The site on this target, a squalene/phytoene synthase family protein from Novosphingopyxis, posed a mixed chemical problem. Its helices exposed methionine, leucine, isoleucine and tryptophan side chains beside charged ones, with polar loops on either side. A binder had to cover the greasy surface while leaving the neighboring polar groups with partners or access to water.

Target sequence: MTPPDDAKPWEALALTAALPQDRELLDLLLELDRRLARIVDTSSEAMLGQIRLAWWRDVLQSNDPPKGEPLIARIQQAEARIAWAIKPAMQRMVDGWEARLLTPEEPDAFARERGEGLFTGFAGPDAPDGLEAAGRVWSLAEVGQTSADFDMAETRSWPRRLRPLSLLLLAAQSEGRFAGLRLSWHGLTGR

Starting binder, a 65-residue minibinder: MNYEGLTEKEKRIVDVMLELAENTRGSNSSILKLRAASYIALIAKHFGSEKLKKIADKLIDKVLS

Predicted starting complex, target first:
Amino acid sequence: MTPPDDAKPWEALALTAALPQDRELLDLLLELDRRLARIVDTSSEAMLGQIRLAWWRDVLQSNDPPKGEPLIARIQQAEARIAWAIKPAMQRMVDGWEARLLTPEEPDAFARERGEGLFTGFAGPDAPDGLEAAGRVWSLAEVGQTSADFDMAETRSWPRRLRPLSLLLLAAQSEGRFAGLRLSWHGLTGR
Amino acid sequence: MNYEGLTEKEKRIVDVMLELAENTRGSNSSILKLRAASYIALIAKHFGSEKLKKIADKLIDKVLS
Repeated sequence: MTPPDDAKPWEALALTAALPQDRELLDLLLELDRRLARIVDTSSEAMLGQIRLAWWRDVLQSNDPPKGEPLIARIQQAEARIAWAIKPAMQRMVDGWEARLLTPEEPDAFARERGEGLFTGFAGPDAPDGLEAAGRVWSLAEVGQTSADFDMAETRSWPRRLRPLSLLLLAAQSEGRFAGLRLSWHGLTGR
Repeated sequence: MNYEGLTEKEKRIVDVMLELAENTRGSNSSILKLRAASYIALIAKHFGSEKLKKIADKLIDKVLS
């Protein structure tokens, strides 16, 4: 597994907390999220950013995508192995980042499409009640936009398989030294 | 790619067109190649530079060849 260039420390912690069989899927979702974020953050012209995002949407919808992009090859391999559809969730993530590019003052579409997309794409059929709300809060908190907190006690009922998501959420809602200790404890215990 | 005589903005535009062309590498999909070529053409039309149009034409020929 190639370490991501822009990965944050808590993303590495989330990958460590993932069950072995889920680790590649989580890494794919996080790497795609970073790639889409980079497109939005580095496009000096909105039109260029929109085209680069449209290309990702086209590729994710294709049955015969190009082999020249290593992330695409990994997604193809994961799709063959995973029992639920992951490309629709990835397309929602593209839609979310496009919304942030074009209407950054209206964060609801970003929260809904990016946040719910990533969280439900990972959870698949194991999505508990409240997972989508958690994803929306994660998405906004991760970019510094929200006053609403998600009650982390609700994640105690989540299957162990979903601990990486609760770690991402806790990290996004938290800052500072004590947040780091809390994240390590949560990763080990689920509490 | 020869960036001589391009502004910094034009260099960034060329880099996007190059990315689109390279992203078709290894694909047998005529649809994806046509979409990439269409995006490159749209970029060149939007920014209007004669140098960009010449670069775009070369990349489109590569993508569709």

The binder met the site with two helices and the loop between them. Each candidate carried one swap in the binder and was compared with the working design, the best sequence up to that point. All structures and changes in binding described here were computed, and none was observed experimentally.

## Candidate 1: Arg25→Asp

The binder bearing Arg25→Asp was predicted to engage the target about as tightly as the starting design, which remained the working design. In the binder's loop, Arg25 had made a backbone-to-backbone hydrogen bond with target Gly68, whereas Asp25 only grazed that residue. Neither the charge nor that bond appeared decisive at this stage.

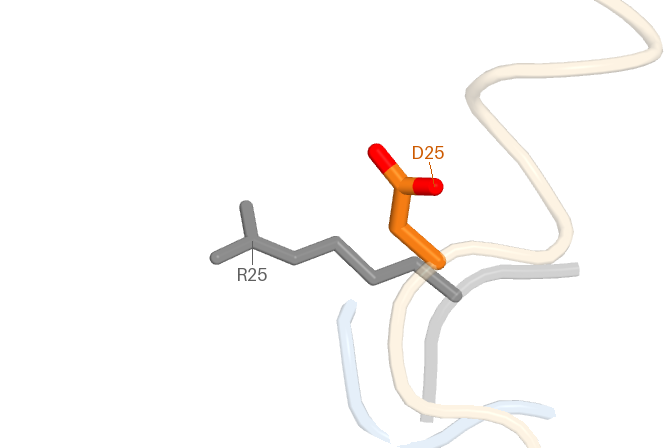
Arg25→Asp, with the old side chain gray and the new one orange; target residues, blue in close-ups, are too distant to be drawn here. The close-ups each come from a single predicted structure, whose polar contacts are dashed; the description keeps to bonds found in a majority of the models.

## Candidate 2: Ala36→Thr

When Ala36→Thr was modeled, the complex was stabilized, and the swap was carried forward. Ala36, in the binder's second helix, had rested against target Trp55. Threonine kept that contact and added a hydrogen bond to the tryptophan, as did binder Thr24, although binder Leu20 and Leu32 gave up some packing. A small hydroxyl-bearing side chain plausibly suited a residue that is largely nonpolar yet can hydrogen-bond.

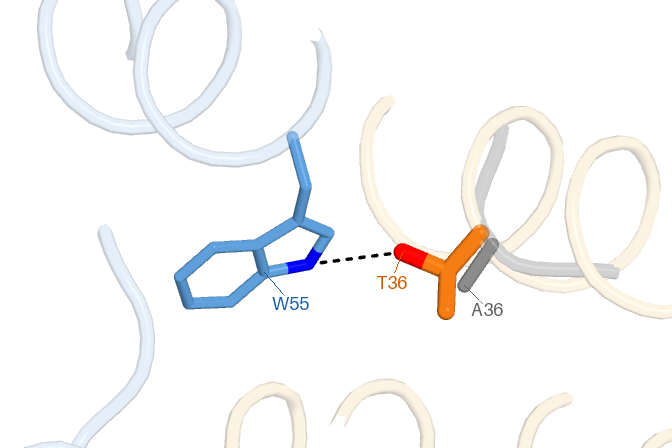
Ala36→Thr beside target Trp55.

## Candidate 3: Phe47→Thr

The Phe47→Thr variant was expected to bind far less tightly than the working design and was set aside. Phe47, in the second helix, had lain against target Glu45, Met47 and Leu48. Threonine made no lasting contact, and binder Val16 and Leu42 also lost their hold on target Leu48 and Met47, respectively. This wider uncovering of the nonpolar patch may have been the cost.

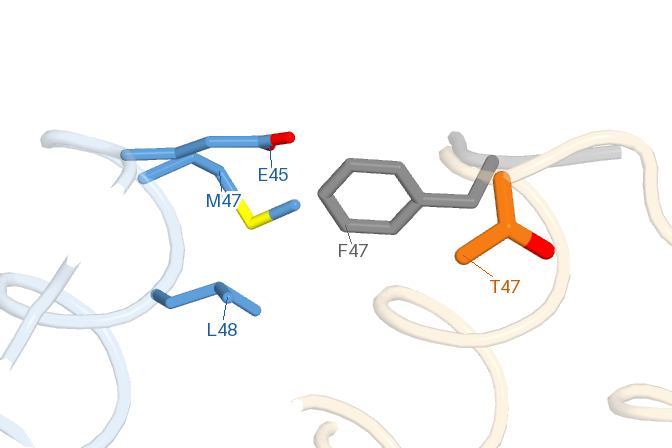
Phe47→Thr with target Glu45, Met47 and Leu48.

## Candidate 4: Tyr39→Phe

With Tyr39→Phe, the binder was predicted to engage the target less tightly, so tyrosine stayed. Both rings packed from the second helix against target Ile51, Ala54 and Trp55, but only tyrosine reached and hydrogen-bonded to target Asp58. Because the two side chains differ only by a hydroxyl, that polar link was the likely source of tyrosine's advantage.

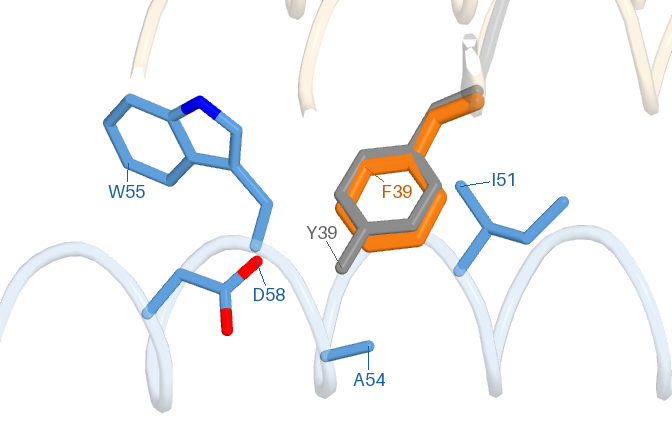
Tyr39→Phe with target Ile51, Ala54, Trp55 and Asp58.

## Candidate 5: Arg12→Glu

Modeling Arg12→Glu gave a more stable complex, which became the working design. Arg12, in the first helix, had by then been only brushing target Ser44. Glutamate hydrogen-bonded to both the side chain and backbone of Ser44 and packed against it and target Leu48. A carboxylate can accept bonds from a hydroxyl and a backbone amide together, which probably suited this loop.

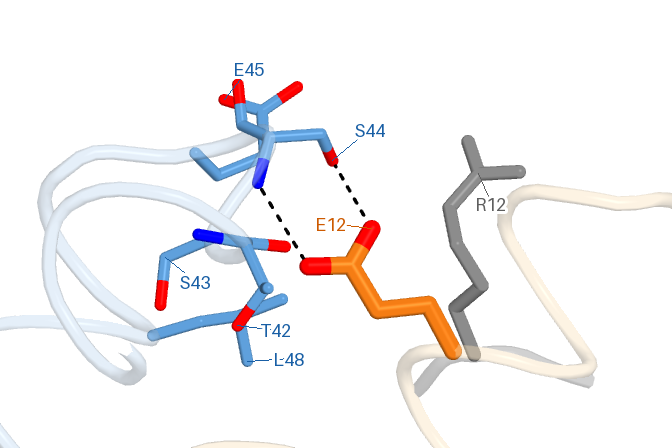
Arg12→Glu with target Thr42, Ser43, Ser44, Glu45 and Leu48.

## Candidate 6: Arg35→Tyr

The Arg35→Tyr variant was computed to bind less tightly than the working design and was dropped. From the second helix, Arg35 had both leaned on target Asp58 and formed a salt bridge with it. Tyrosine preserved only the packing, suggesting that the aspartate was better served by an opposite charge than by a neutral ring.

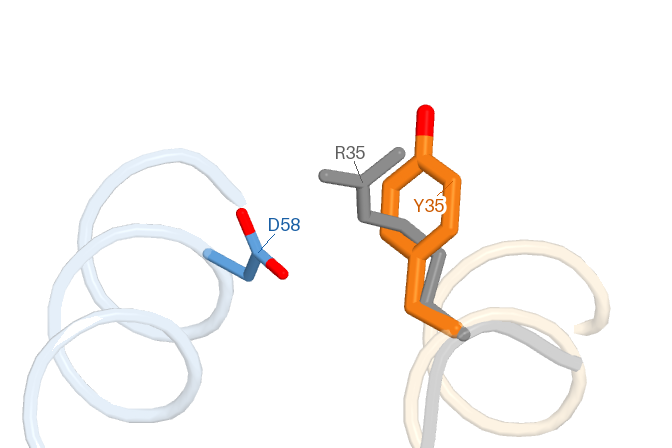
Arg35→Tyr beside target Asp58.

## Candidate 7: Phe47→Ala

The binder bearing Phe47→Ala was predicted to engage the target about as tightly as the working design, which kept Phe47. Like threonine, alanine lost the ring's contacts with target Glu45, Met47 and Leu48. This time, however, binder Ile13 met target Leu48, and binder His46 packed against and hydrogen-bonded to target Glu45. The ring thus seemed dispensable when neighbors compensated, though the contacts did not reveal why they did so only with alanine.

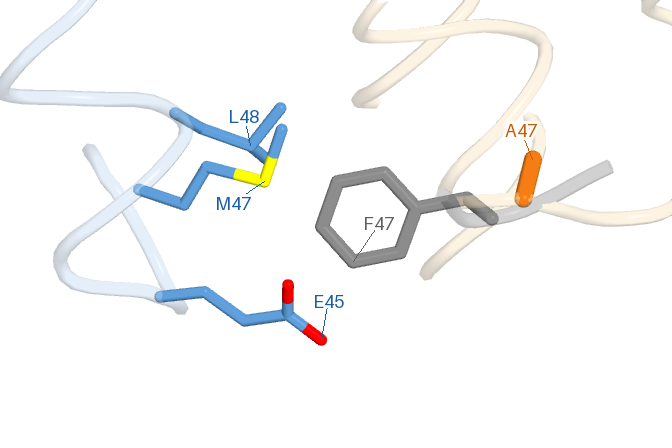
Phe47→Ala with target Glu45, Met47 and Leu48.

## Candidate 8: Val16→Tyr

When Val16→Tyr was modeled, the complex was strongly destabilized, and valine was retained. Val16, in the first helix, had packed against target Arg52. Tyrosine touched target Leu48 as well and hydrogen-bonded to the backbone of both, but binder Glu12 lost its packing and its bond to the target Ser44 backbone. The bulky ring apparently displaced interactions worth more than those it added.

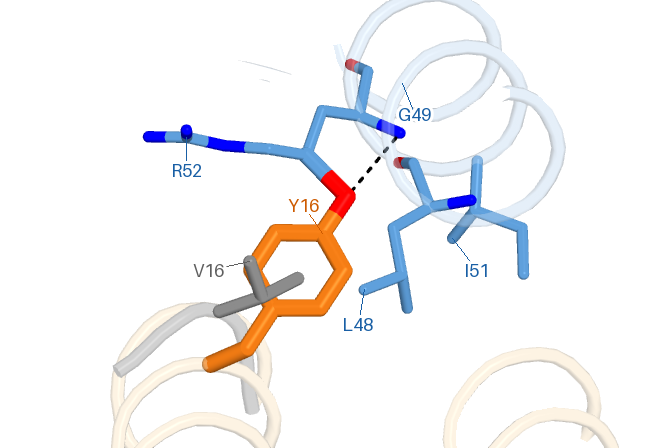
Val16→Tyr with target Leu48, Gly49, Ile51 and Arg52.

## Candidate 9: Glu19→Val

The Glu19→Val variant was expected to bind much less tightly and was not kept. Glu19, in the first helix, had formed a salt bridge with target Arg52, while the short, uncharged valine found no stable partner. A new contact between binder Ile13 and target Leu48 evidently could not make up for the missing charge pair.

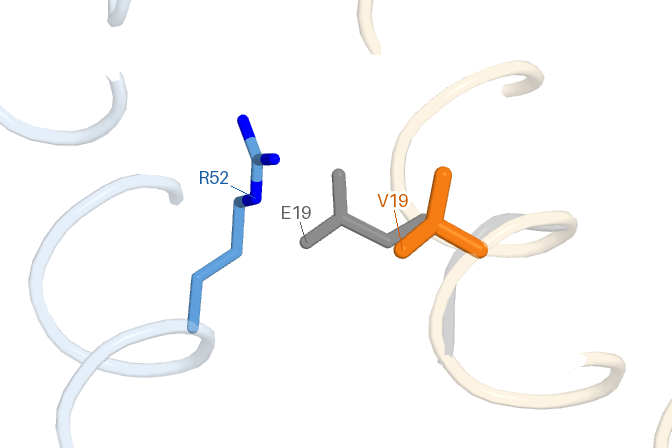
Glu19→Val near target Arg52.

## Candidate 10: Thr36→Ala

With Thr36→Ala, which undid an earlier swap, the binder was predicted to engage the target less tightly, so threonine stayed. Alanine still touched target Trp55, and some packing returned at binder Leu20, Thr24 and Leu32. However, the hydrogen bonds to Trp55 from binder positions 24 and 36 both vanished, reinforcing the inference that this tryptophan favored polar partners alongside nonpolar cover.

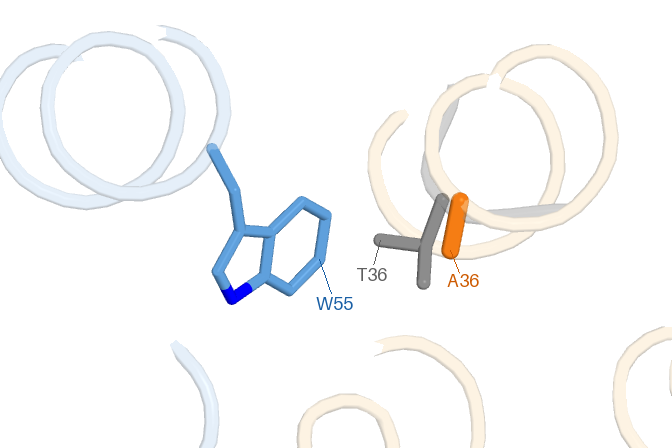
Thr36→Ala beside target Trp55.

## Candidate 11: Asn23→Gln

In the model, Asn23→Gln greatly stabilized the complex, and it joined the working design. Asn23, near the end of the first helix, had packed against target Trp55 and Glu69. Glutamine stayed on Trp55 and made a backbone-to-backbone hydrogen bond with Glu69. In the binder's loop, Arg25 gained packing on target Lys67, and Asn28 a backbone hydrogen bond to target Asp64. The extra methylene may have let the two proteins' loops settle together.

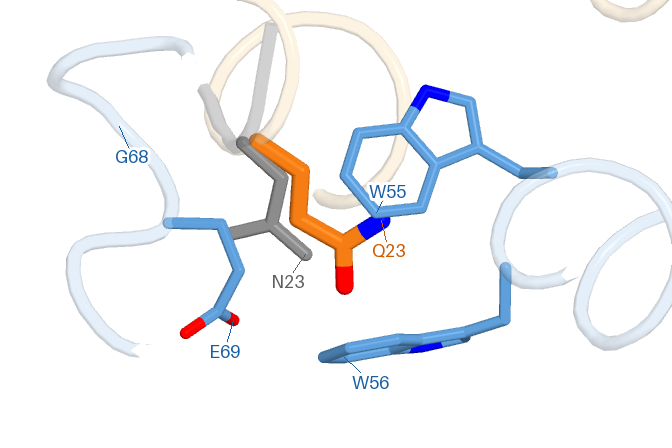
Asn23→Gln with target Trp55, Trp56, Gly68 and Glu69.

## Candidate 12: Ser27→Asp

The Ser27→Asp variant was computed to bind far less tightly than the working design and was discarded. Ser27, in the binder's loop, had sat against target Pro66. Aspartate instead bonded through its backbone to target Lys67, while the backbone bonds from binder Gln23 to target Glu69 and binder Arg25 to target Lys67 broke. The larger, charged residue seemed to shift the loop into a poorer pairing.

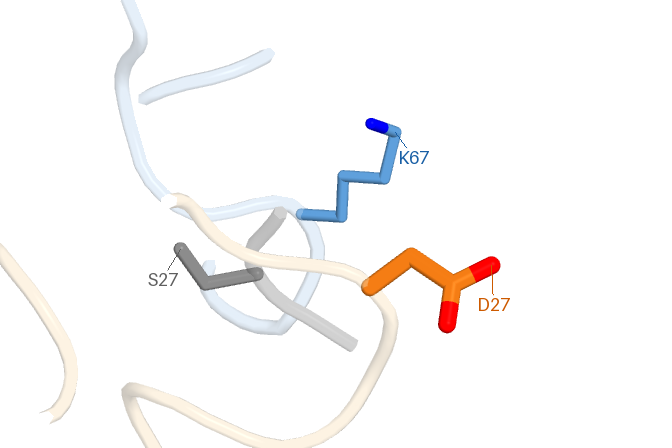
Ser27→Asp near target Lys67, with the old binder laid onto the new pose.

## Candidate 13: Leu32→Phe

The binder bearing Leu32→Phe was predicted to engage the target much less tightly, and leucine remained. Leu32, early in the second helix, had nestled against target Trp55, Asp58 and Val59. Phenylalanine kept these contacts and reached target Pro66, but binder Gln23 and Arg25 lost their backbone bonds to target Glu69 and Lys67. The ring may have wedged the loops apart.

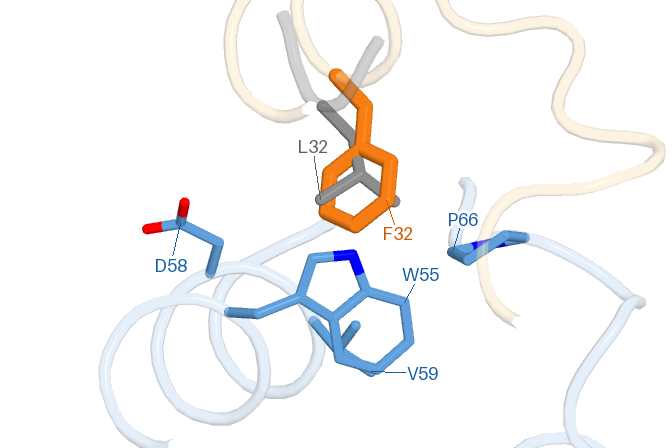
Leu32→Phe with target Trp55, Asp58, Val59 and Pro66.

## Candidate 14: Gln23→His

When Gln23→His was modeled, the complex was sharply destabilized, so glutamine was kept. Histidine still lay on target Trp55 but lacked the backbone bond to target Glu69. Binder Thr24 also lost its bond to Trp55, and binder Arg25 its packing on target Lys67 and Gly68. Since asparagine had touched Trp55 too, glutamine's advantage probably lay in a reach and flexibility that let the nearby backbones pair.

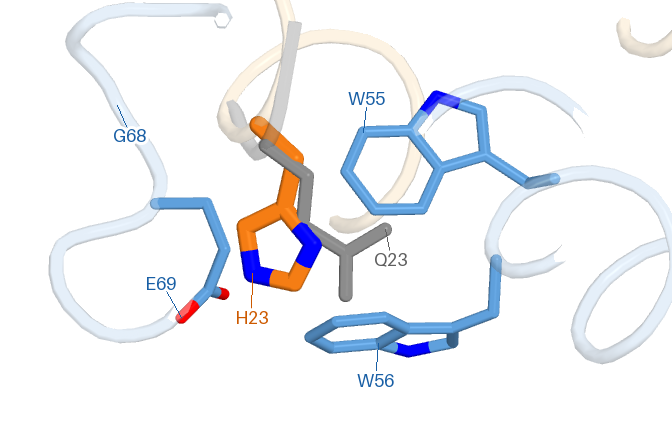
Gln23→His with target Trp55, Trp56, Gly68 and Glu69.

## Candidate 15: Glu19→Tyr

The Glu19→Tyr variant was expected to bind far less tightly than the working design and was passed over. Tyrosine traded the salt bridge with target Arg52 for packing on target Trp55 and a hydrogen bond to target Glu69, while binder Gln23, Thr24 and Arg25 each lost a hydrogen bond. Both a small and a large neutral residue had now fared poorly here, pointing to the value of the negative charge.

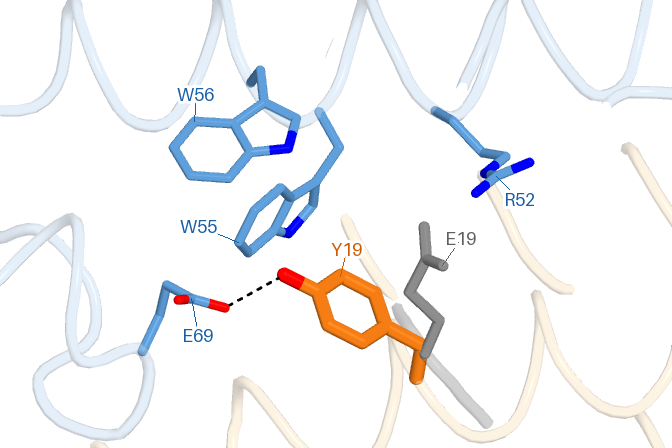
Glu19→Tyr with target Arg52, Trp55, Trp56 and Glu69.

## Candidate 16: Leu42→Val

With Leu42→Val, the binder was predicted to engage the target about as tightly as before, and the working design was unchanged. Leu42, in the second helix, had covered target Met47 and Ile51. The shorter valine hardly reached either, and binder Phe47 slipped off target Met47. This edge of the nonpolar patch appeared to tolerate looser packing.

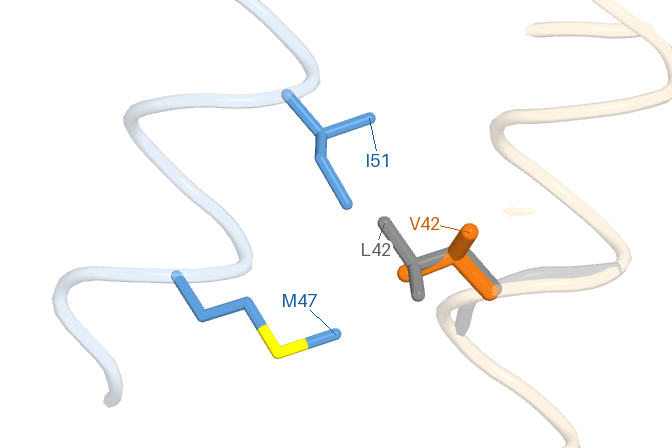
Leu42→Val with target Met47 and Ile51.

## Candidate 17: Glu22→Lys

Modeling Glu22→Lys gave a much less stable complex, and the swap was not adopted. Glu22, in the first helix, had only skimmed target Gly68, and lysine made no persistent contact, so direct contacts did not explain the result. Binder Gln23, Arg25 and Asn28 did lose links to the target's loop, perhaps because the charge reversal unsettled it near target Lys67.

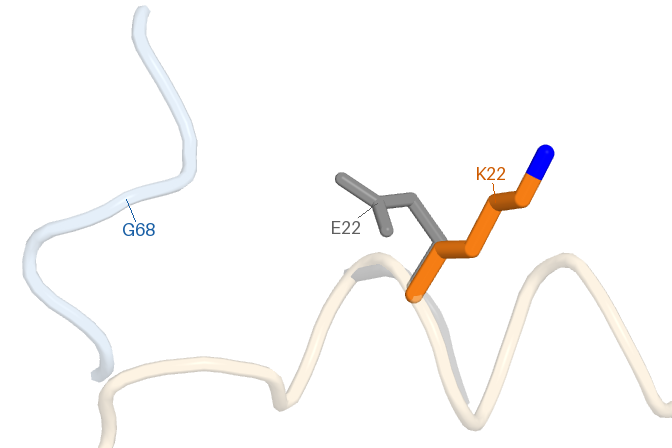
Glu22→Lys near target Gly68.

## The resulting design

The best design overall carried Arg12→Glu, Asn23→Gln and Ala36→Thr. It was predicted to bind far better than the starting binder, and its modeled interface was a confident one.

Final sequence: MNYEGLTEKEKEIVDVMLELAEQTRGSNSSILKLRTASYIALIAKHFGSEKLKKIADKLIDKVLS

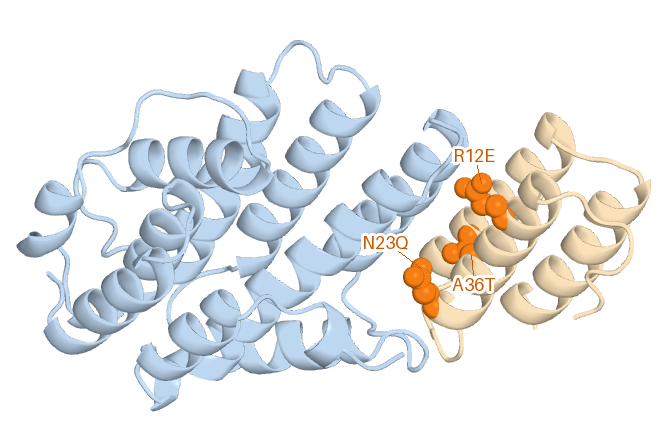
The final complex, with the target pale blue, the binder pale orange and the side chains that differ from the start as orange spheres.

## What the target wanted

The predictions favored surrounding target Trp55 with both nonpolar cover and hydrogen bonds, using binder Leu20, Gln23, Thr24, Leu32, Thr36 and Tyr39. They also favored matched polar partners: glutamate at binder position 12 for target Ser44, glutamate at 19 for target Arg52, and arginine at 35 with the Tyr39 hydroxyl for target Asp58. Backbone bonds to the target's loop from Asp64 to Glu69 looked important, and fared best with glutamine at binder position 23, glutamate at 22 and a small serine at 27.

The patch around target Met47 and Leu48 was more forgiving, accepting valine at binder position 42 or alanine at 47, though not threonine at 47. The predictions argued against aromatic bulk at binder positions 16 and 32, removing the charges at 19 and 35, and gaining new contacts at the expense of the hydrogen bonds to either target loop.